# Side-chain changes in a minibinder against a MaoC/PaaZ domain protein

The target was a MaoC/PaaZ C-terminal domain-containing protein from Mycobacteriales.

Target sequence: MPDRYTFDEIPQRLGSTFVSPWITVDQRRLELFDEATFYVRDDYEWDVDSFPDGMIEGFHLLALIPYLVSTTARLHDPNAFAMNYGLDRVRFVTPVFVGQKLRARGEVTEIKQKNGGYLILTEFVGEVQGHDRPGFTAALWVLVLPRVPDDLTA

Starting binder sequence: DYSDYARATEENFGGLPGYSRIVSLVREQANGDPAHAFYVNDLLNAARRARYRRDPASLARLRRKIARVAERYGFSDAERRELEDAILRAFGLN

Predicted complex (target, then binder):
């Protein structure tokens, strides 16, 4: 069960750690991401050797982060909303393939005030089951802002 | 690192009937070149993709990759066909 927190509880999240469940990207999900991002593995003769089949593209790995975080902790506040703000220190360390089990281990390492809300930095390690070295490391900034009530606009 | 490829291959395909034969057909011709781990991984992933898609283009891509590995390691025509047949059989593409 994910740990739920409200906007006012955000400062208390500093130093929080988590480990997501294991997930697998299957061939269908790989194809869907390729399609959504206009990536074509077969379109050129020279392209046949440029990117290994079954390797999960690095931005696909990063795109999994919001889901993996949501399995462990989530903002639950009708008067706030969250958006991705930025990435820092992204490294794709080892190749990750369709069928391998992947999870995120994370720690909230910084929280700053910004625009009446918070910038939250979480450091991530993308772990691959059975491997000592991660698939990736990255830091994600999330901006959480208070929502303006609709009745104040009249 | 080629060990990452070898590990991923074993994890994903080690239970595949004919796996050991496919690996040995490539490794025996590689003459100690550690890059064979990358090529076996790539061939097996291409074959899995061809099984998933069931279309002429993905099968053609697999066949081109097999031909390039065969060229790289100096396969005879018979050795190339043996590798191809082993892969196609293992993935139900024959």
């Amino acid at each position: 069960m994910p740990d739920r927190y409200t906007f006012d509880e955000i400062p208390q999240r500093l130093g929080s750690t988590f480990v997501s469940p294991w997930i697998t990207v299957d061939q269908r999900r790989l194809e869907l991401f390729d399609e959504a991002t206009f990536y074509v593995r077969d379109d050129y003769e020279w392209d046949v050797d440029s990117f290994p089949d079954g390797m999960i593209e690095g931005f696909h790995l990063l795109a999994l982060i919001p889901y993996l975080v949501s399995t462990t902790a989530r903002l639950h506040d009708p008067n706030a909303f969250a958006m991705n703000y930025g990435l820092d220190r992204v490294r794709f360390v080892t190749p990750v393939f369709v069928g391998q089990k992947l999870r995120a281990r994370g720690e909230v390492t910084e929280i700053k005030q910004k625009n009446g809300g918070y910038l939250i930095l979480t450091e991530f390690v993308g772990e691959v089951q059975g491997h000592d070295r991660p698939g990736f490391t990255a830091a994600l900034w999330v901006l959480v802002l208070p929502r303006v009530p609709d009745d104040l606009t009249a | 690192d080629y060990s990452d490829y070898a590990r991923a291959t074993e994890e994903n395909f080690g239970g595949l009937p004919g796996y050991s034969r496919i690996v040995s057909l490539v490794r025996e011709q590689a003459n100690g070149d550690p890059a064979h781990a990358f090529y076996v991984n790539d061939l097996l992933n291409a074959a899995r993709r061809a099984r998933y898609r069931r279309d002429p283009a993905s099968l053609a891509r697999l066949r081109r990759k097999i031909a390039r590995v065969a060229e790289r390691y100096g396969f005879s025509d018979a050795e190339r066909r043996e590798l191809e047949d082993a892969i196609l059989r293992a993935f139900g593409l024959n």

All structures and binding effects described here were predicted by computation, and none was measured.

## 1. Asn41Glu + Ala46Arg

The binder was first modified through Asn41Glu + Ala46Arg, and its predicted affinity fell sharply, leaving the starting design as the reference. Both positions, in helix 3, kept their partners: Glu41 lay against the target's Phe97, and Arg46 against its Asp53 without forming a salt bridge. The new charges may have been poorly compensated, although neither change was tested alone.

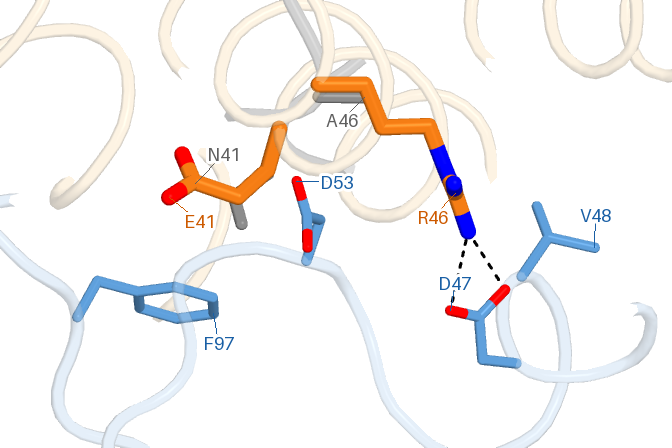
Asn41Glu + Ala46Arg near the target's Asp53 and Phe97, with old side chains in gray, new ones in orange and target residues in blue. Here and below, any dashes link polar atoms that lie close in one sampled model; a bond that most other predictions lack is treated as absent in the text.

## 2. Arg49His + Lys65Phe

Arg49His + Lys65Phe seemed to hurt predicted binding severely and was dropped. In the reference, Arg49 in helix 3 formed salt bridges with the target's Glu31 and Asp42, and Lys65 in helix 4 with its Asp53. The variant could not be placed reliably on the target, perhaps because positive charge had been withdrawn from an acidic surface.

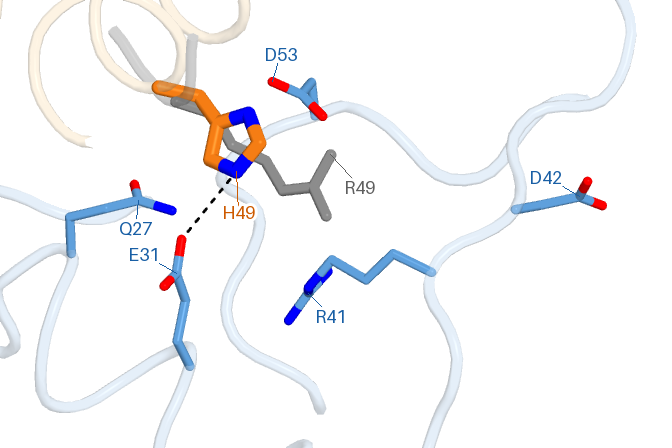
Arg49His with the target's Gln27, Glu31, Asp42 and Asp53.

## 3. Arg49Asn + Arg68Lys

With Arg49Asn + Arg68Lys, the binder was expected to bind far less avidly, and the reference stood. Lys68, in helix 4, preserved the salt bridge to the target's Asp49. The binder's short, neutral Asn49 hydrogen-bonded to the target's Gln27 but gave up the bridges to Glu31 and Asp42, making it the likelier cause.

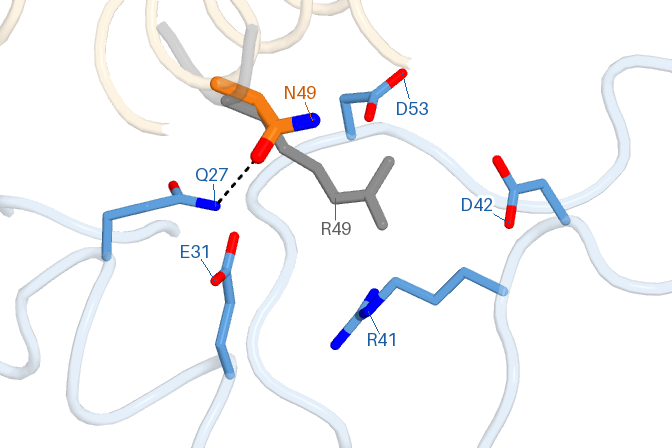
Arg49Asn with the target's Gln27, Glu31 and Asp42.

## 4. Asn45His + Arg61Met

Under Asn45His + Arg61Met, computed affinity fell, and neither change was kept. His45, in helix 3, lost a hydrogen bond to the backbone of the target's Asp53 but reached its Phe97 and Val98. Met61, in helix 4, rested against the target's Asp42 and Tyr44, whereas arginine had bonded to its Arg41 backbone and paired with Asp42 and Asp53. The added nonpolar contact apparently did not repay the lost polar interactions.

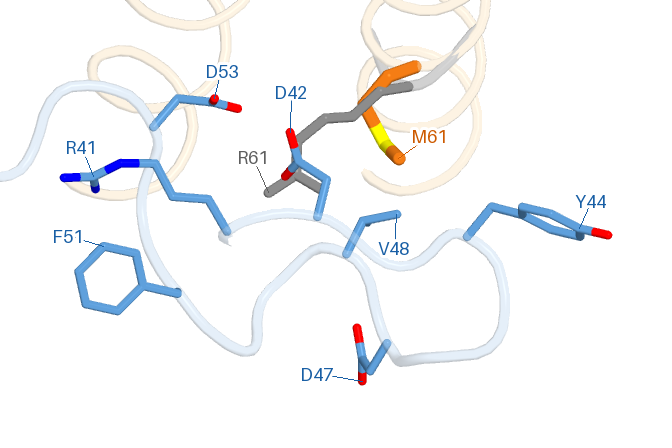
Arg61Met with the target's Arg41, Asp42, Tyr44 and Asp53.

## 5. Asn45Phe + Arg80Gln

Asn45Phe + Arg80Gln appeared neutral for predicted binding and was not adopted. Position 80, in helix 5, made no lasting contact with either side chain. Phe45 reached the target's Phe97 and Val98 as histidine had, while the binder's Arg48 lost hold of Val98, so gains and losses may have cancelled. This tolerance of a ring suggested that Arg61Met had been the costlier change in the preceding variant.

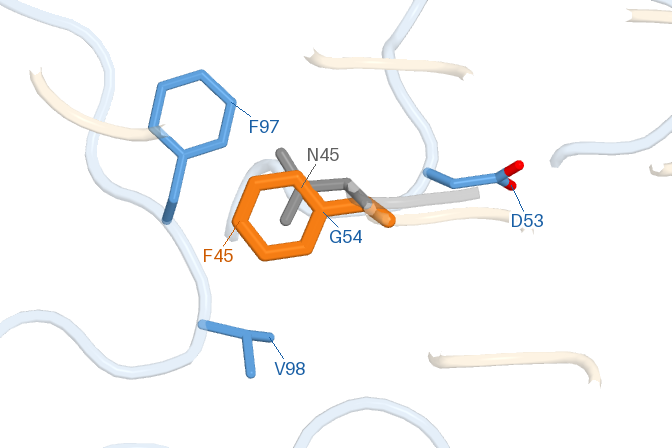
Asn45Phe with the target's Asp53, Gly54, Phe97 and Val98.

## 6. Lys65Arg

Carrying Lys65Arg, the binder was predicted to bind less avidly, so lysine was retained. Lysine had lain against the target's Val48 and paired with its Asp53, whereas arginine only grazed Phe51, Pro52 and Asp53. The charge was unchanged, which implied that the broad guanidinium group fitted this loop less well than a compact amine.

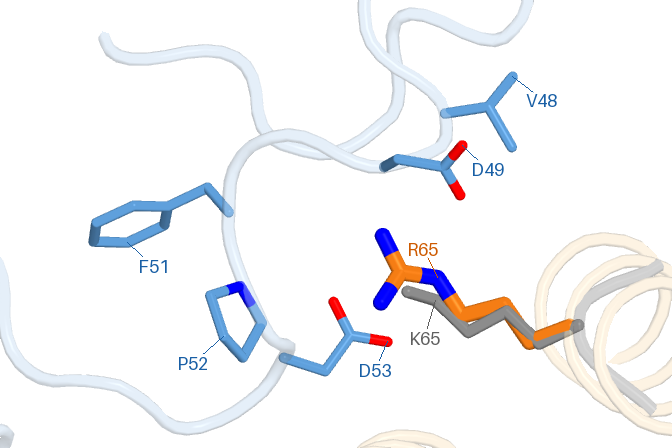
Lys65Arg with the target's Val48, Phe51, Pro52 and Asp53.

## 7. Tyr52Arg

Tyr52Arg, in helix 3, lowered modelled affinity steeply and was discarded. Like tyrosine, arginine lay along the target's helical residues Gln27, Arg28 and Glu31. It added a salt bridge to Glu31, but also brought positive charge close to Arg28. A neutral ring probably suited this mixed-charge patch better.

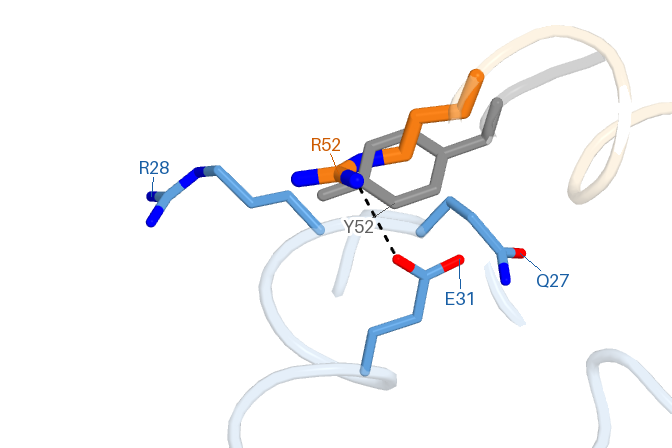
Tyr52Arg with the target's Gln27, Arg28 and Glu31.

## 8. Tyr52Lys

Tyr52Lys seemed very damaging to predicted binding, and tyrosine stayed. No dependable arrangement of the complex emerged, so the new contacts could not be read. As with arginine, a flexible cation had replaced a flat ring beside the target's Arg28, and lost packing or repulsion might explain both results.

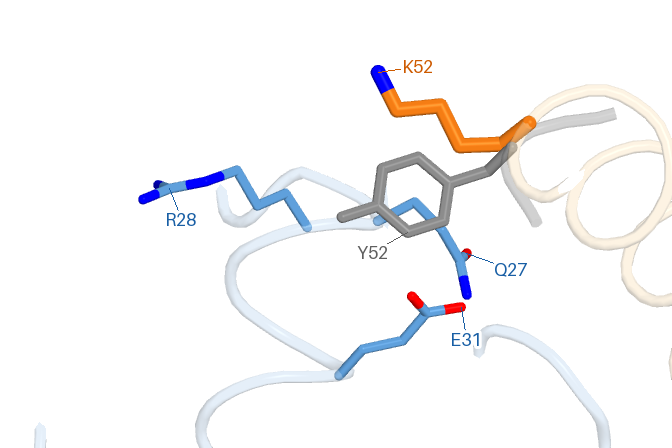
Tyr52Lys with the target's Gln27, Arg28 and Glu31.

## 9. Tyr5Trp + Arg61Asn

With Tyr5Trp + Arg61Asn, the binder was expected to hold the target less tightly, and the reference was unchanged. Trp5, in helix 1, stayed on the target's Pro95 and Phe97 but exchanged Met55 for Pro52. Asn61 hydrogen-bonded to the target's Asp53 but could form no salt bridges. The result echoed the earlier loss of charge at position 61, though the larger ring may have contributed.

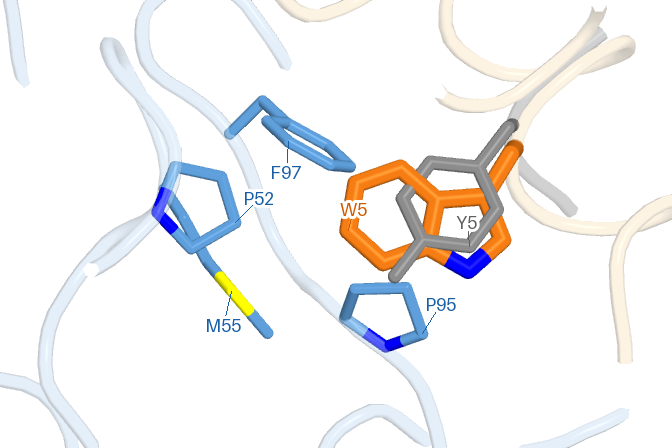
Tyr5Trp with the target's Pro52, Met55, Pro95 and Phe97.

## 10. Arg53Lys

Through Arg53Lys, in helix 3, predicted affinity rose, and this variant became the reference. Lysine kept the salt bridge to the target's Glu31 and also settled against that residue, while the binder's Arg49 gained contact with the target's Glu31 and Arg41. The slimmer side chain may have allowed a closer fit around the glutamate.

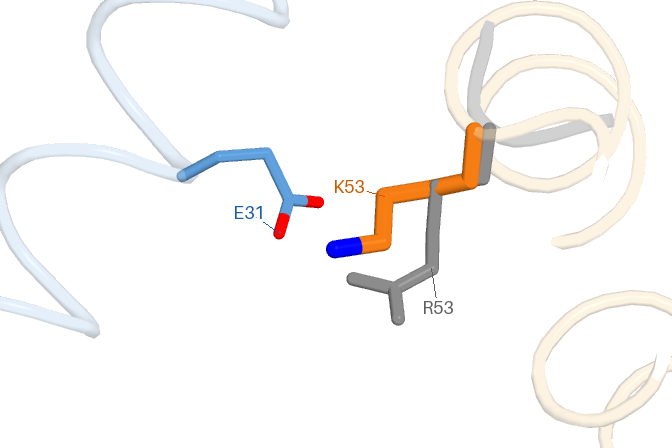
Arg53Lys with the target's Glu31.

## 11. Glu11Asn + Asn41Trp

Glu11Asn + Asn41Trp appeared to weaken predicted binding greatly and was set aside. Glu11, in helix 1, had hydrogen-bonded to the target's Gln100 and His131, whereas asparagine found no consistent partner. Trp41 touched only the target's Phe97, as its predecessor had, and the binder's Asp4 and Tyr5 left the target's Pro95. Either the missing carboxylate or the added bulk could have loosened helix 1.

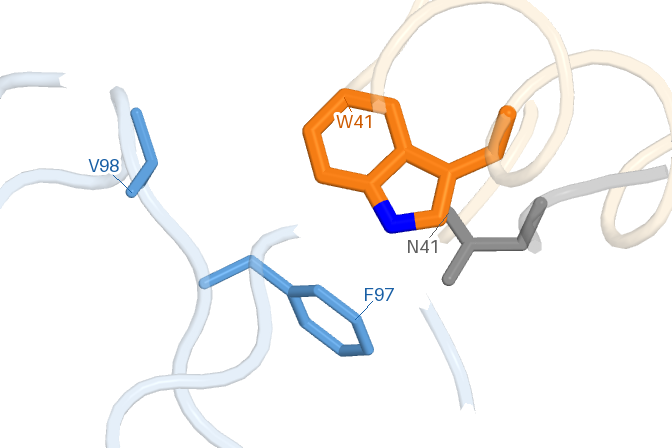
Asn41Trp with the target's Phe97 and Val98.

## 12. Arg61Asp

With Arg61Asp, the binder was predicted to bind far less avidly, and arginine was kept. In the current reference, Arg61 bonded to the backbone of the target's Arg41, Val48 and Phe51 and paired with its Asp49 and Asp53. Aspartate hydrogen-bonded to the target's Tyr44 but faced the negative charges of its Asp42 and Asp53. Repulsion would explain why this variant suffered more than those with a neutral residue here.

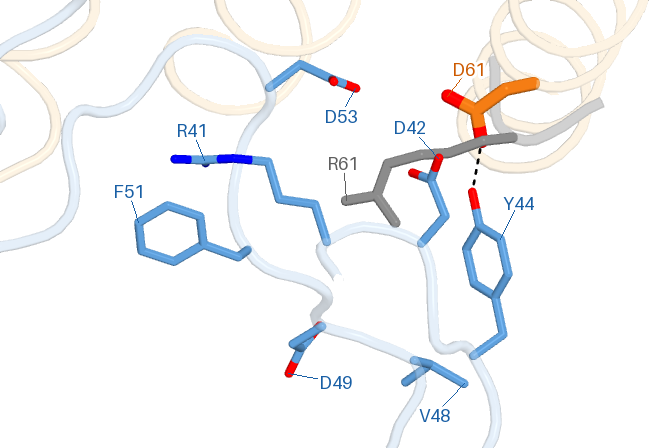
Arg61Asp with the target's Asp42, Tyr44, Asp49 and Asp53.

## 13. Lys65Arg

When Lys65Arg was introduced into the Lys53 reference, computed affinity fell sharply, and the change was rejected. Arginine formed salt bridges with the target's Asp47 and Asp53, but lost the hydrogen bonds that lysine made to the backbone of its Asp49 and Phe51. The binder's Arg61 also lost its bond to the target's Val48 backbone. Fit within the loop again seemed to matter beyond charge alone.

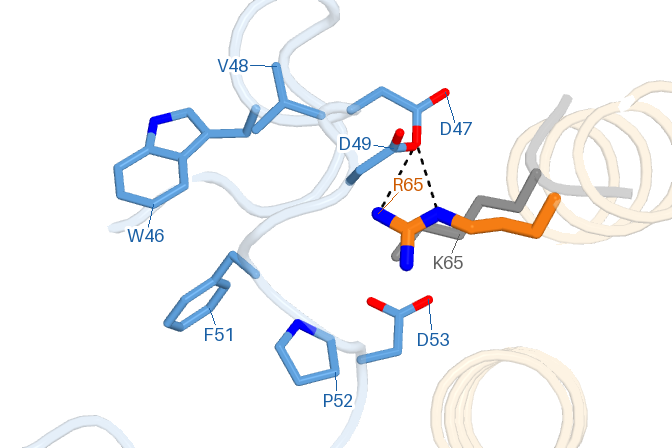
Lys65Arg with the target's Asp47, Asp49, Phe51 and Asp53.

## 14. Thr9Ala + Asn12Val

Thr9Ala + Asn12Val, both in helix 1, seemed to help predicted binding and gave the new reference. Position 9 had no stable target contact before or after. Val12 traded a hydrogen bond to the backbone of the target's Val98 for nonpolar contact with Gly99. Valine may have fitted the loop better, or alanine may have stabilized the helix. The contacts did not explain the gain, since several were lost elsewhere, including the bond from the binder's Asn45 to the target's Asp53.

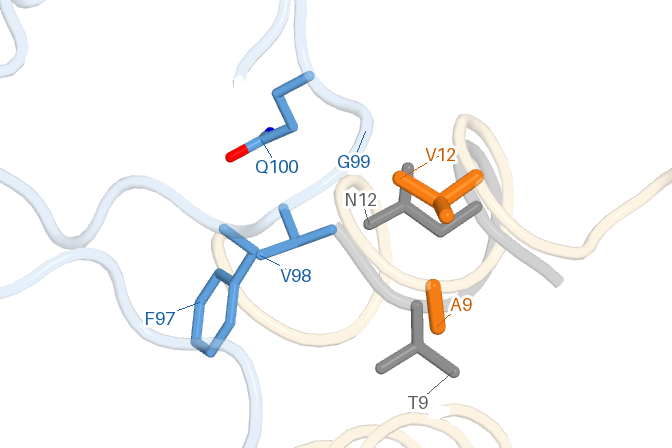
Thr9Ala + Asn12Val with the target's Phe97, Val98, Gly99 and Gln100.

## 15. Glu11Arg + Arg48Lys

Bearing Glu11Arg + Arg48Lys, the binder was expected to bind less avidly, and the reference was retained. Arg11 lost the hydrogen bonds to the target's Gln100 and His131 and merely brushed Gln129 and Gly130. In helix 3, Arg48 had bonded to the target's Gln27 and Val98 backbone, but lysine hardly reached either. Both changes removed hydrogen bonds, so their effects could not be separated.

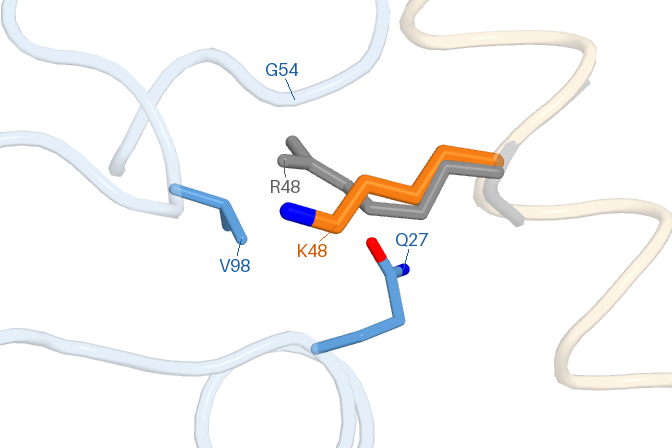
Arg48Lys with the target's Gln27, Gly54 and Val98.

## 16. Glu11Asp + Lys53Arg

Through Glu11Asp + Lys53Arg, predicted affinity rose, and both changes were carried forward. Asp11 kept the hydrogen bonds to the target's Gln100 and His131 and added close contact with Gln100. The restored Arg53 still paired with the target's Glu31, and the binder's Arg49 gained a salt bridge to the target's Asp53. Because lysine had earlier outperformed arginine at position 53, the shorter acid was the more plausible source of the gain, but it was not tested alone.

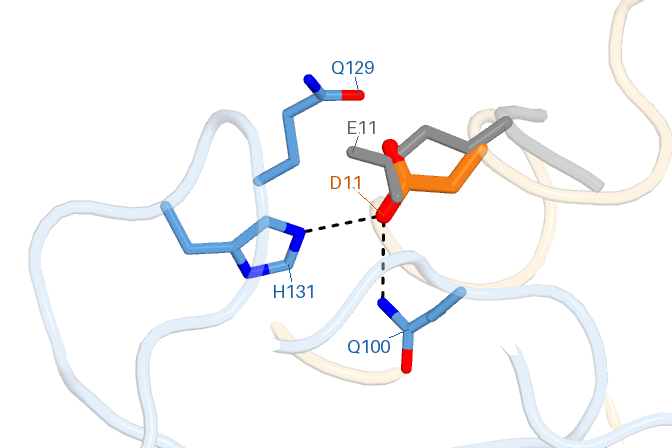
Glu11Asp with the target's Gln100, Gln129 and His131.

## The resulting design and the target's preferences

The best design overall differed from the start by Thr9Ala + Glu11Asp + Asn12Val. It was predicted to bind far better, with a confidently modelled interface.

Final binder sequence: DYSDYARAAEDVFGGLPGYSRIVSLVREQANGDPAHAFYVNDLLNAARRARYRRDPASLARLRRKIARVAERYGFSDAERRELEDAILRAFGLN

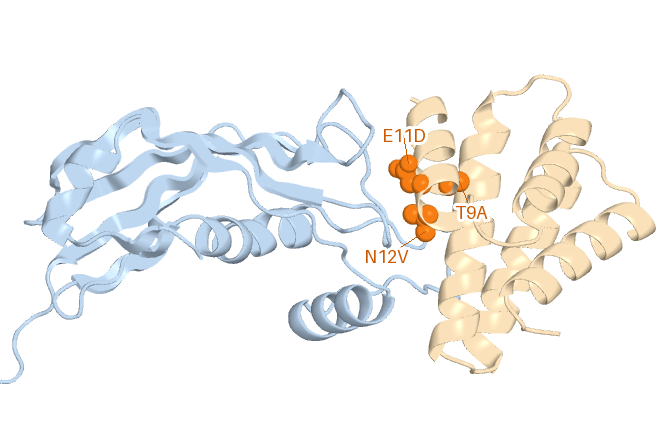
The final complex, with the target in pale blue, the binder in pale orange and side chains that differ from the start as orange spheres.

The predictions favored positive charge from helices 3 and 4 against the target's acidic Glu31, Asp42 and Asp53. On the binder, this meant arginine at 49 and 61, lysine specifically at 65, and either residue at 53. They also favored the neutral ring of Tyr52 across the target's Gln27, Arg28 and Glu31, and probably Arg48 against its Val98 backbone.

On helix 1, the favored arrangement placed Asp4 against the target's Arg133, and Tyr5 and Ala8 on its Phe97. A carboxylate at 11, probably best as aspartate, served the target's Gln100 and His131, while a small nonpolar residue at 12 lay beside its Gly99.

The predictions disfavored a cation at binder position 52, an acid at 61 and arginine at 65. On the weaker evidence of paired changes, they also disfavored neutral residues at 49 or 61, loss of the acid at 11, and charge or bulk at 41 and 46. A new salt bridge did not guarantee a predicted gain when it came at the expense of fit or lay beside a like charge.